# Reading a Binder Interface on a YokE-like PH Domain-Containing Protein

A phenylalanine held in a loop is the most distinctive residue of this site: an aromatic ring beside an acidic neighbor, so a binder can meet it with both greasy and polar side chains. The target is a YokE-like PH domain-containing protein, and the binder is a 71-residue minibinder. Structures and outcomes alike come from a structure prediction model, not from measurement, so real binding remains unknown.

Target sequence: MPNLEEIKQQLSHVGGIENLFGRKEIKELPAILWDNEIVEGMITGTYNNGMGALFATNKRLIFVDKGLLFGLKVEDFPLDKITSIQYETGLIFGKITIFASGNKAVIKDTEKNLTRNFSEIIRVKIDNFNKKPEDVNTQISPENIELSMEDKIQQLERLLKLKEAGILTDEELATQKAKILN

Starting design: SDVENLTEEELEAHREQLRRVLRRLIEYNGGPVVGRVEGVDYLIPADDDFEAAAKILFDAIIAALRRAARQ

Predicted starting complex, target first:
Amino acid sequence: MPNLEEIKQQLSHVGGIENLFGRKEIKELPAILWDNEIVEGMITGTYNNGMGALFATNKRLIFVDKGLLFGLKVEDFPLDKITSIQYETGLIFGKITIFASGNKAVIKDTEKNLTRNFSEIIRVKIDNFNKKPEDVNTQISPENIELSMEDKIQQLERLLKLKEAGILTDEELATQKAKILN
Amino acid sequence: SDVENLTEEELEAHREQLRRVLRRLIEYNGGPVVGRVEGVDYLIPADDDFEAAAKILFDAIIAALRRAARQ
């Protein structure tokens, strides 16, 4: 099971969520995630009148509501069971709707700047799971396992900007730099 | 941006939404929260100053959205 430091490192590649790293929902993830499960994104919001965070992983969406001192609610949406995901953006906040097996879940009050990108990434993943076997694409696998040199340079430039902004410590930068250069 | 065409009723609805979210965040954190607009931090306290601070943050957000729409 990934520990908290691994989860934070996985999330460090998601732009625009740096101010969320102190969220108590992230601290719950080591007990919730499965072996070999990788966190690919997060967004905060309100679900069933509870404030929490929606996480995207390589296997599912997970809403974590760490409410009062001893309250923890976890609801997951396996990617292969989601029919679609929709989003709306308002003036300040957004909204994400998850359709699964005849039910829907509405995550309100989401960060506007993250709502579209989070939803579009997940919608693509859901579309790939929902295709018929004969409709499974014959496309050559994208080279997402190993970054090209140009992609590595771009990621390093982003890390330096985060350090200059005071978001990363020198130790965090060194850790992320080593991961990119591997 | 939709901000250029908002009625006063629509602005008030957005202001109320922001107020509710800020109250939930303060309750969830057990203390004050900070909103950031264009690199400026706005402290939103849990006490009697909440309403004034929330208004200042809302006005800053609206002003920032109006500036972005002109670009």
């Amino acid at each position: 099971m990934p520990n908290l430091e691994e989860i934070k490192q996985q999330l460090s590649h998601v732009g625009g969520i740096e101010n969320l790293f102190g969220r108590k929902e992230i601290k719950e993830l080591p007990a919730i995630l499965w072996d070999n499960e990788i966190v690919e994104g997060m967004i905060t919001g309100t679900y069933n009148n509870g404030m929490g965070a929606l996480f995207a992983t390589n296997k599912r969406l997970i809403f974590v509501d760490k409410g009062l001192l001893f309250g923890l609610k976890v609801e997951d949406f396996p990617l292969d069971k989601i029919t679609s995901i929709q989003y709306e953006t308002g003036l300040i906040f957004g909204k994400i709707t998850i359709f699964a097996s005849g039910n829907k879940a509405v995550i309100k009050d989401t960060e506007k700047n993250l709502t579209r990108n989070f939803s579009e990434i997940i919608r693509v993943k859901i579309d790939n799971f929902n295709k018929k076997p004969e409709d499974v694409n014959t496309q050559i696998s994208p080279e997402n396992i190993e970054l090209s040199m140009e992609d590595k340079i771009q990621q390093l430039e982003r890390l330096l900007k985060l350090k200059e902004a005071g978001i990363l410590t020198d130790e965090e930068l060194a850790t992320q730099k080593a991961k990119i250069l591997n | 941006s939709d901000v250029e065409n908002l009625t006063e009723e629509e602005l008030e609805a957005h202001r109320e939404q922001l107020r509710r979210v800020l109250r939930r965040l303060i309750e969830y954190n057990g203390g004050p929260v900070v909103g950031r607009v264009e690199g400026v931090d706005y402290l939103i306290p849990a006490d009697d100053d909440f309403e004034a601070a929330a208004k200042i943050l809302f006005d800053a957000i609206i002003a920032a959205l109006r500036r972005a729409a002109r670009q």

That phenylalanine is the target's F93, next to L91 and I92 in sequence. In the starting design, binder residues V3, L6, H14 and L65 cover L91, while F58 and I61 cover I92. Along helix 1, Q17, L18 and V21 meet F93, and Q17 also hydrogen-bonds to the target's D109. R24 pairs with D109 and hydrogen-bonds to T46; L25 rests on M51. Y28 reaches K24, E25 and M51. Each mutant below is compared with the incumbent, the best design so far.

## 1. F58->L/I61->L

What happens when both helix 2 residues over the target's I92 become leucine?

The mutant is predicted to bind worse, so the starting design remains the incumbent. F58 and I61 both pack against I92, but the model gives no dependable placement for either leucine. The swap trades an aromatic ring and a branched chain for two leucines; a poorer fit to I92 is a plausible cause, though neither mutation is tested alone.

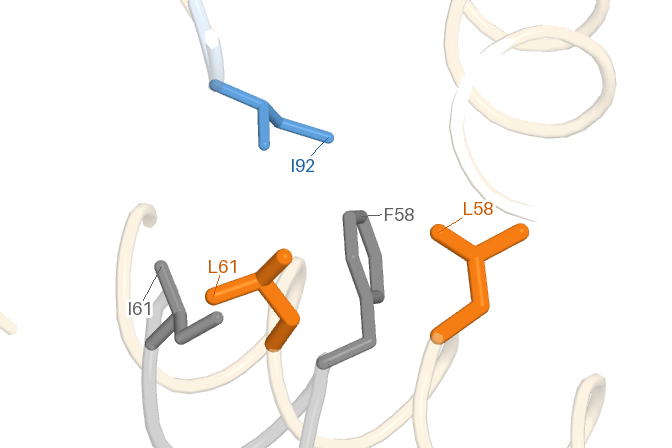
Close-up of F58->L and I61->L near the target's I92, with the old side chains gray, the new ones orange and the target blue. Each close-up shows one of several predicted models, with close polar atoms joined by dashes; the description keeps to bonds found in a majority of the models.

## 2. L6->F/Y28->I

Can the loop residue L6 take a larger aromatic ring while Y28, on helix 1, becomes purely aliphatic?

This mutant ranks worse, and the incumbent stays. L6 covers L91, while Y28 contacts K24, E25 and M51, with a side-chain hydrogen bond to E25. Neither replacement is placed with confidence. Isoleucine has no polar group to replace the tyrosine's bond to E25, which may contribute, but L6->F could matter too.

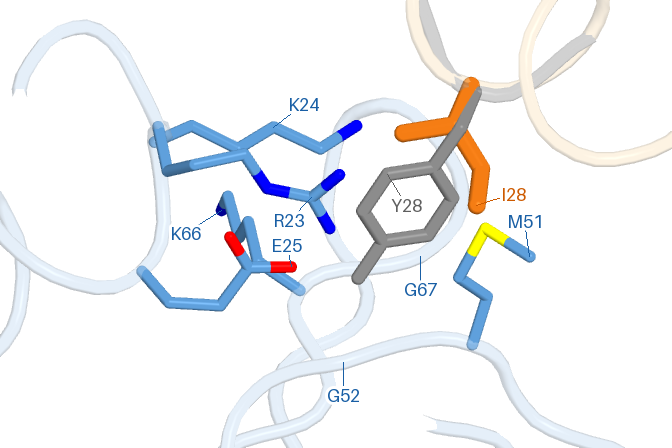
Close-up of Y28->I, laid onto the earlier design's pose, near the target's K24, E25 and M51.

## 3. V21->W/Y28->K

What if helix 1 gains a large aromatic at position 21 and a positive charge at position 28?

The mutant is expected to be a far stronger binder and becomes the incumbent. V21 touches F93 and D109; W21 keeps both and adds F21 and M51. K28 retains the backbone hydrogen bond to K24 and the packing on M51, forms salt bridges with E25 and D65, and its side chain hydrogen-bonds to the backbone of M51 and K66. Q17 loses its bond to D109. A lysine's charge suits two acidic residues, but the pair shares the credit.

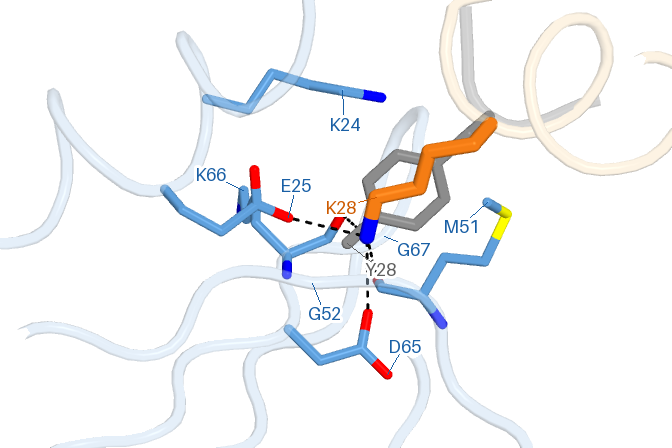
Close-up of Y28->K near the target's E25, D65, M51 and K66.

## 4. L65->F

Does a bigger, aromatic side chain on helix 2 cover the target's L91 better than leucine?

It is predicted to bind worse, so L65 is retained. Both side chains pack on L91, but the binder's pose shifts. The larger ring may not fit without that movement; the listed contact itself does not explain the loss.

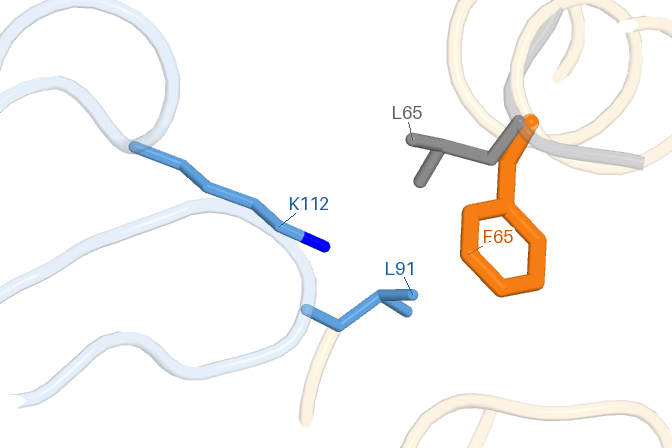
Close-up of L65->F near the target's L91 and K112, with the old binder laid onto the new pose.

## 5. K28->P/F58->P

What does proline do at two helical positions, one on each side of the interface?

The predicted loss is large, and the incumbent is unchanged. K28 had its salt bridges to E25 and D65, and F58 its packing on I92; neither proline has a trustworthy position in the model. Proline is uncharged and generally disrupts helices, a likely reason for the damage, though the two sites cannot be separated here.

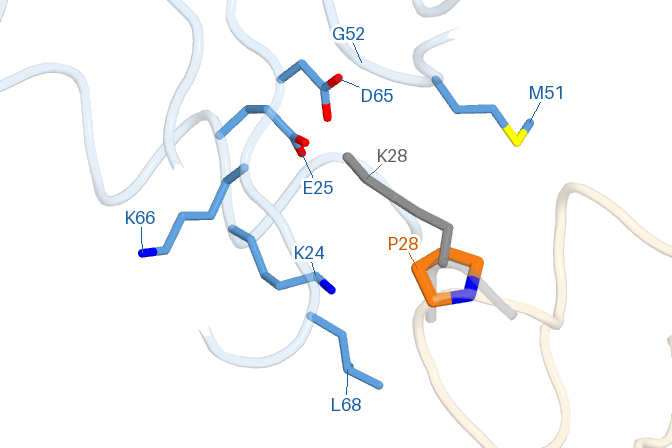
Close-up of K28->P, laid onto the earlier design's pose, near the target's K24, E25, D65 and K66.

## 6. Q17->R/L25->I

Would a positive charge at position 17 help near D109, with L25 changed to its branched isomer?

This one ranks worse and is set aside. R17 still packs on F93 and gains a salt bridge with D109, so the new charge does find a partner. L25, however, touches both F21 and M51, whereas I25 keeps only M51. The lost F21 contact may outweigh the gain, but the pairing leaves that unsettled.

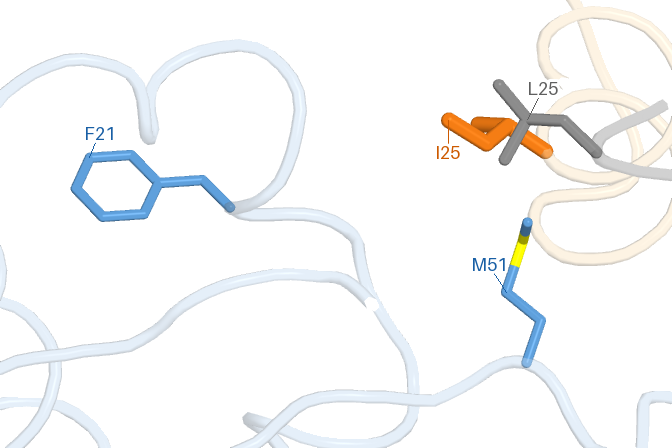
Close-up of L25->I near the target's F21 and M51.

## 7. S1->Y/F58->M

Can a tyrosine at the binder's first residue add contact near L91 while methionine replaces F58?

The mutant is expected to be a far weaker binder, and the incumbent holds. S1 makes only marginal contact with L91, so it had little to lose; F58 packs on I92. Neither new side chain is confidently positioned. Methionine lacks the aromatic ring of F58, a possible factor, but S1->Y cannot be cleared.

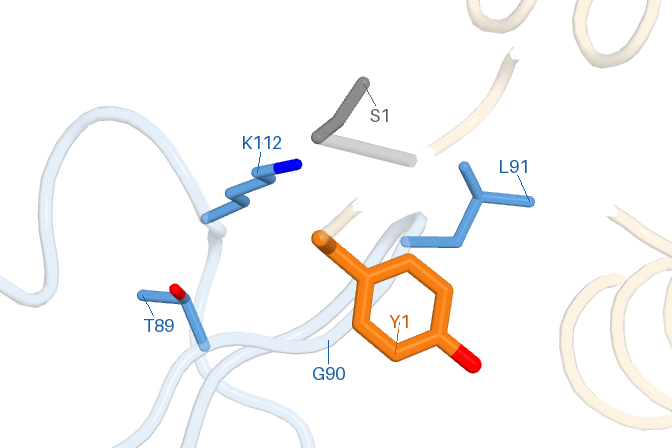
Close-up of S1->Y near the target's T89, G90, L91 and K112.

## 8. K28->M

If position 28 keeps a long side chain but loses its charge, does the interface survive?

The change is predicted to be highly damaging, and K28 stays. Lysine holds E25 and D65 through salt bridges and bonds to the backbone of M51 and K66, while methionine has no reliable modelled pose. With just one mutation made, the loss belongs to this position: an uncharged side chain cannot form those salt bridges.

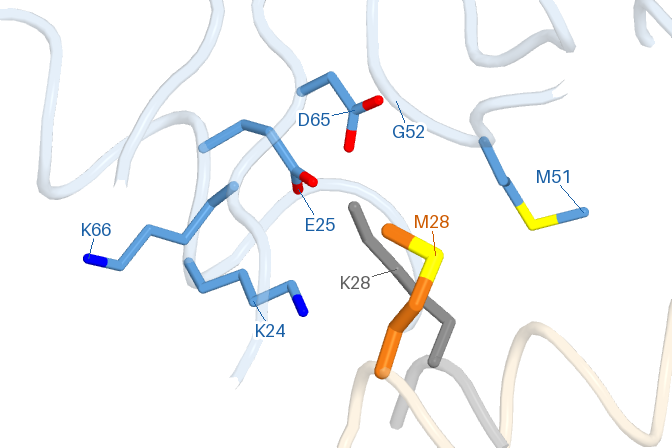
Close-up of K28->M near the target's E25, M51, D65 and K66.

## 9. R24->K

Is arginine needed at position 24 on helix 1, or will another positive side chain do?

The mutation is predicted to be tolerated, with the two designs ranking about level; the incumbent keeps R24. Arginine hydrogen-bonds to the backbone of N49, pairs with D109 and packs on M51. Lysine retains only the M51 packing. The polar contacts lost here therefore seem to contribute little to the prediction.

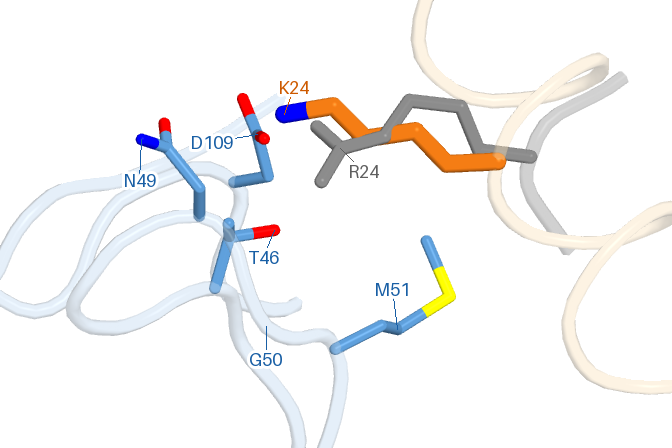
Close-up of R24->K near the target's N49, M51 and D109.

## 10. K28->L

And if position 28 carries leucine, a compact greasy side chain?

It ranks far worse, so lysine remains. The salt bridges to E25 and D65 have no possible counterpart in leucine, and the model cannot settle on a pose for it. As a single mutation, this again points to the position itself, with the missing charge the likeliest reason.

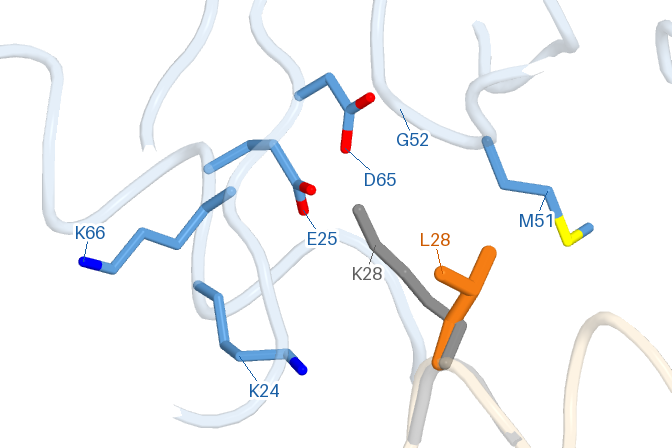
Close-up of K28->L, laid onto the earlier design's pose, near the target's E25, M51, D65 and K66.

## 11. K28->I/F58->Y

What if position 28 takes a branched aliphatic while F58 keeps its ring but gains a hydroxyl?

A large predicted loss follows, and the incumbent stands. K28's charged and polar contacts and F58's packing on I92 have no confident replacements in the model. Isoleucine cannot pair with E25 or D65, which probably hurts; what tyrosine contributes at position 58 stays unknown.

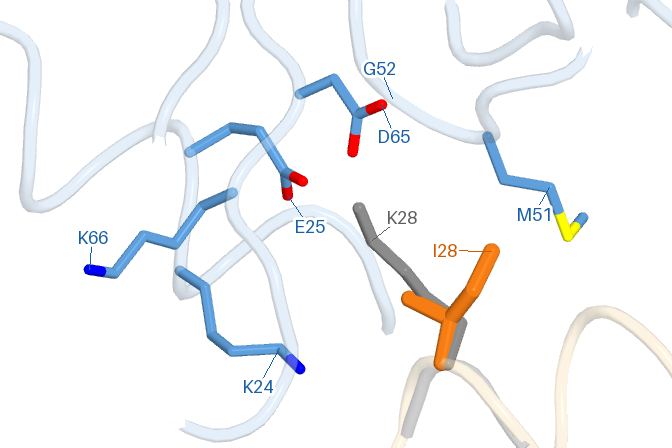
Close-up of K28->I, laid onto the earlier design's pose, near the target's E25, M51, D65 and K66.

## 12. H14->N

Can a smaller polar side chain replace the histidine that rests on L91?

It is predicted to bind better and becomes the new incumbent. H14 and N14 both pack on L91, so the direct contact is unchanged in kind. The pose shifts, however: Q17 regains its hydrogen bond to D109, and R24 now bonds to N49's side chain instead of its backbone. The smaller asparagine may permit this resettling.

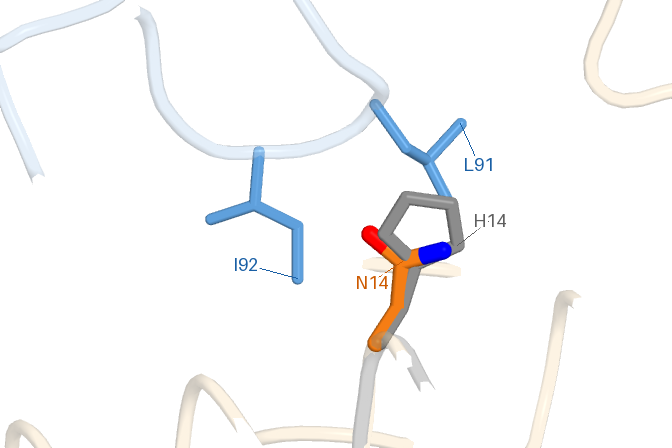
Close-up of H14->N near the target's L91 and I92, with the old binder laid onto the new pose.

## 13. K28->R/L65->V

Will arginine serve at position 28, with L65 on helix 2 trimmed to valine?

The mutant is predicted to bind far worse and is not carried forward. R28 keeps the salt bridge with E25, the packing on F21 and M51 and the bonds to the backbone of M51 and K66, but loses the salt bridge with D65. V65 only grazes L91 and K112, and V3 also leaves L91. Valine's smaller size may explain the thinner cover, but the shares of the two mutations are unknown.

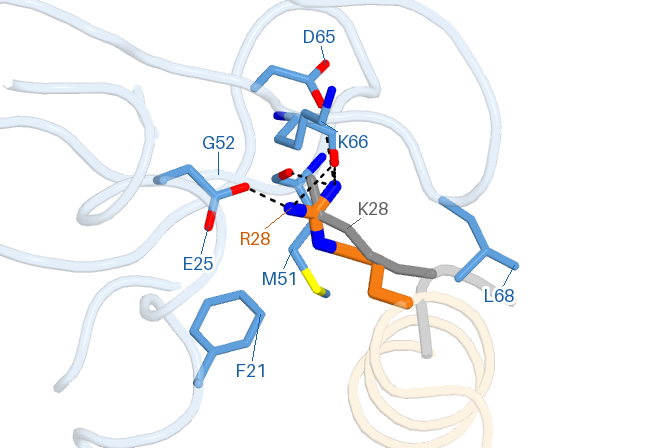
Close-up of K28->R near the target's F21, E25, D65 and K66.

## 14. R24->L/L25->A

What if neighboring positions on helix 1 lose a charge at 24 and bulk at 25?

This pair is predicted to be advantageous and becomes the incumbent. R24 had bonded to N49 and packed on M51; L24 makes only faint contact with T46, N49 and M51. A25 still packs on F21 and M51 despite its small size. The pose shifts, but the contacts do not explain the gain, nor show which mutation brings it.

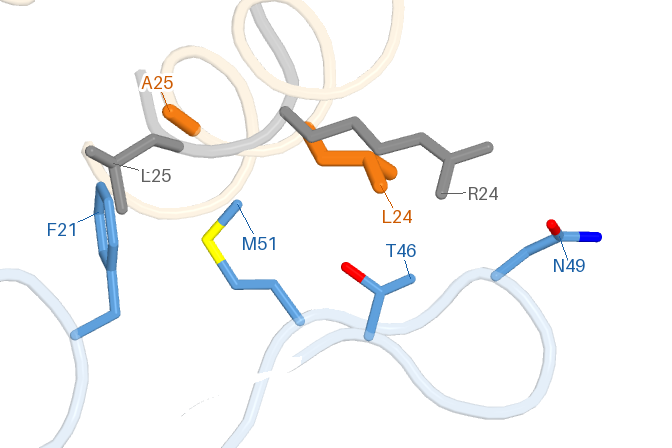
Close-up of R24->L and L25->A near the target's F21, T46, N49 and M51.

## 15. Q17->Y/I62->V

Does an aromatic at position 17 improve the approach to F93 and D109 while I62, on helix 2, is shortened?

The mutant ranks worse, leaving the incumbent in place. Y17 keeps the F93 packing and the D109 hydrogen bond and adds packing on D109. I62 packs on L91, but the smaller V62 has no lasting contact with the target. That loss may count for more than the gains, although the pose also shifts.

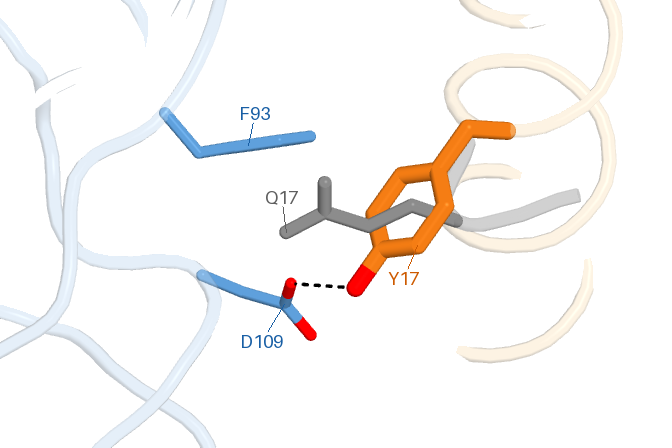
Close-up of Q17->Y near the target's F93 and D109.

## 16. R36->K

Does swapping one positive residue for another matter on the binder's strand, away from the main contacts?

The two designs rank about the same, so R36 is retained. Neither side chain makes steady contact with the target, and the charge is preserved, which fits the flat result.

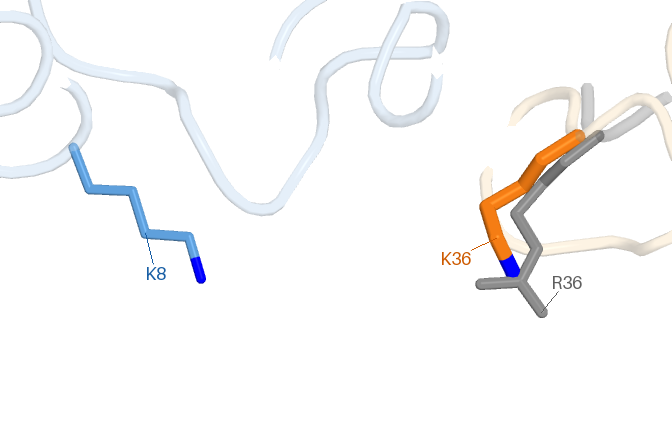
Close-up of R36->K near the target's K8.

## What this target wants from a binder

The best design is the incumbent from mutant 14. It carries H14->N, V21->W, R24->L, L25->A and Y28->K, and is predicted to bind far better than the starting design.

Final design: SDVENLTEEELEANREQLRRWLRLAIEKNGGPVVGRVEGVDYLIPADDDFEAAAKILFDAIIAALRRAARQ

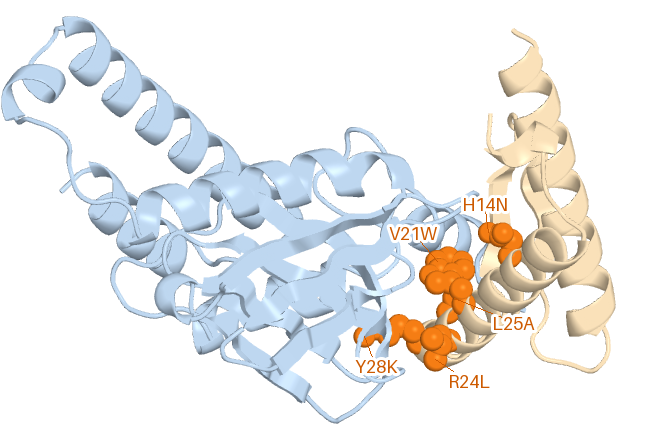
The whole final complex, with the target pale blue, the binder pale orange and the side chains that differ from the start shown as orange spheres.

The predictions favor lysine at position 28, facing the target's E25 and D65. Methionine and leucine each fail there alone; proline, isoleucine and arginine also rank far worse, but with partner mutations. Avoid uncharged side chains at this position. Tryptophan at 21 spans F21, M51, F93 and D109, though it arrived with K28 and was never tested apart.

Around L91, the predictions favor keeping V3, L6, I62 and L65 greasy and well fitted: phenylalanine at 65 is worse on its own, and valine is worse in a pair. N14 is preferred to histidine. Over I92, F58 and I61 are the safe choices, but every alternative tried at either came in a pair. Q17 can meet both F93 and D109; arginine and tyrosine there appear only in weaker pairs.

Position 24 does not need its arginine, and alanine at 25 is acceptable beside L24. More contacts alone do not guarantee a better prediction: charge should meet charge, and greasy side chains should fit their patch.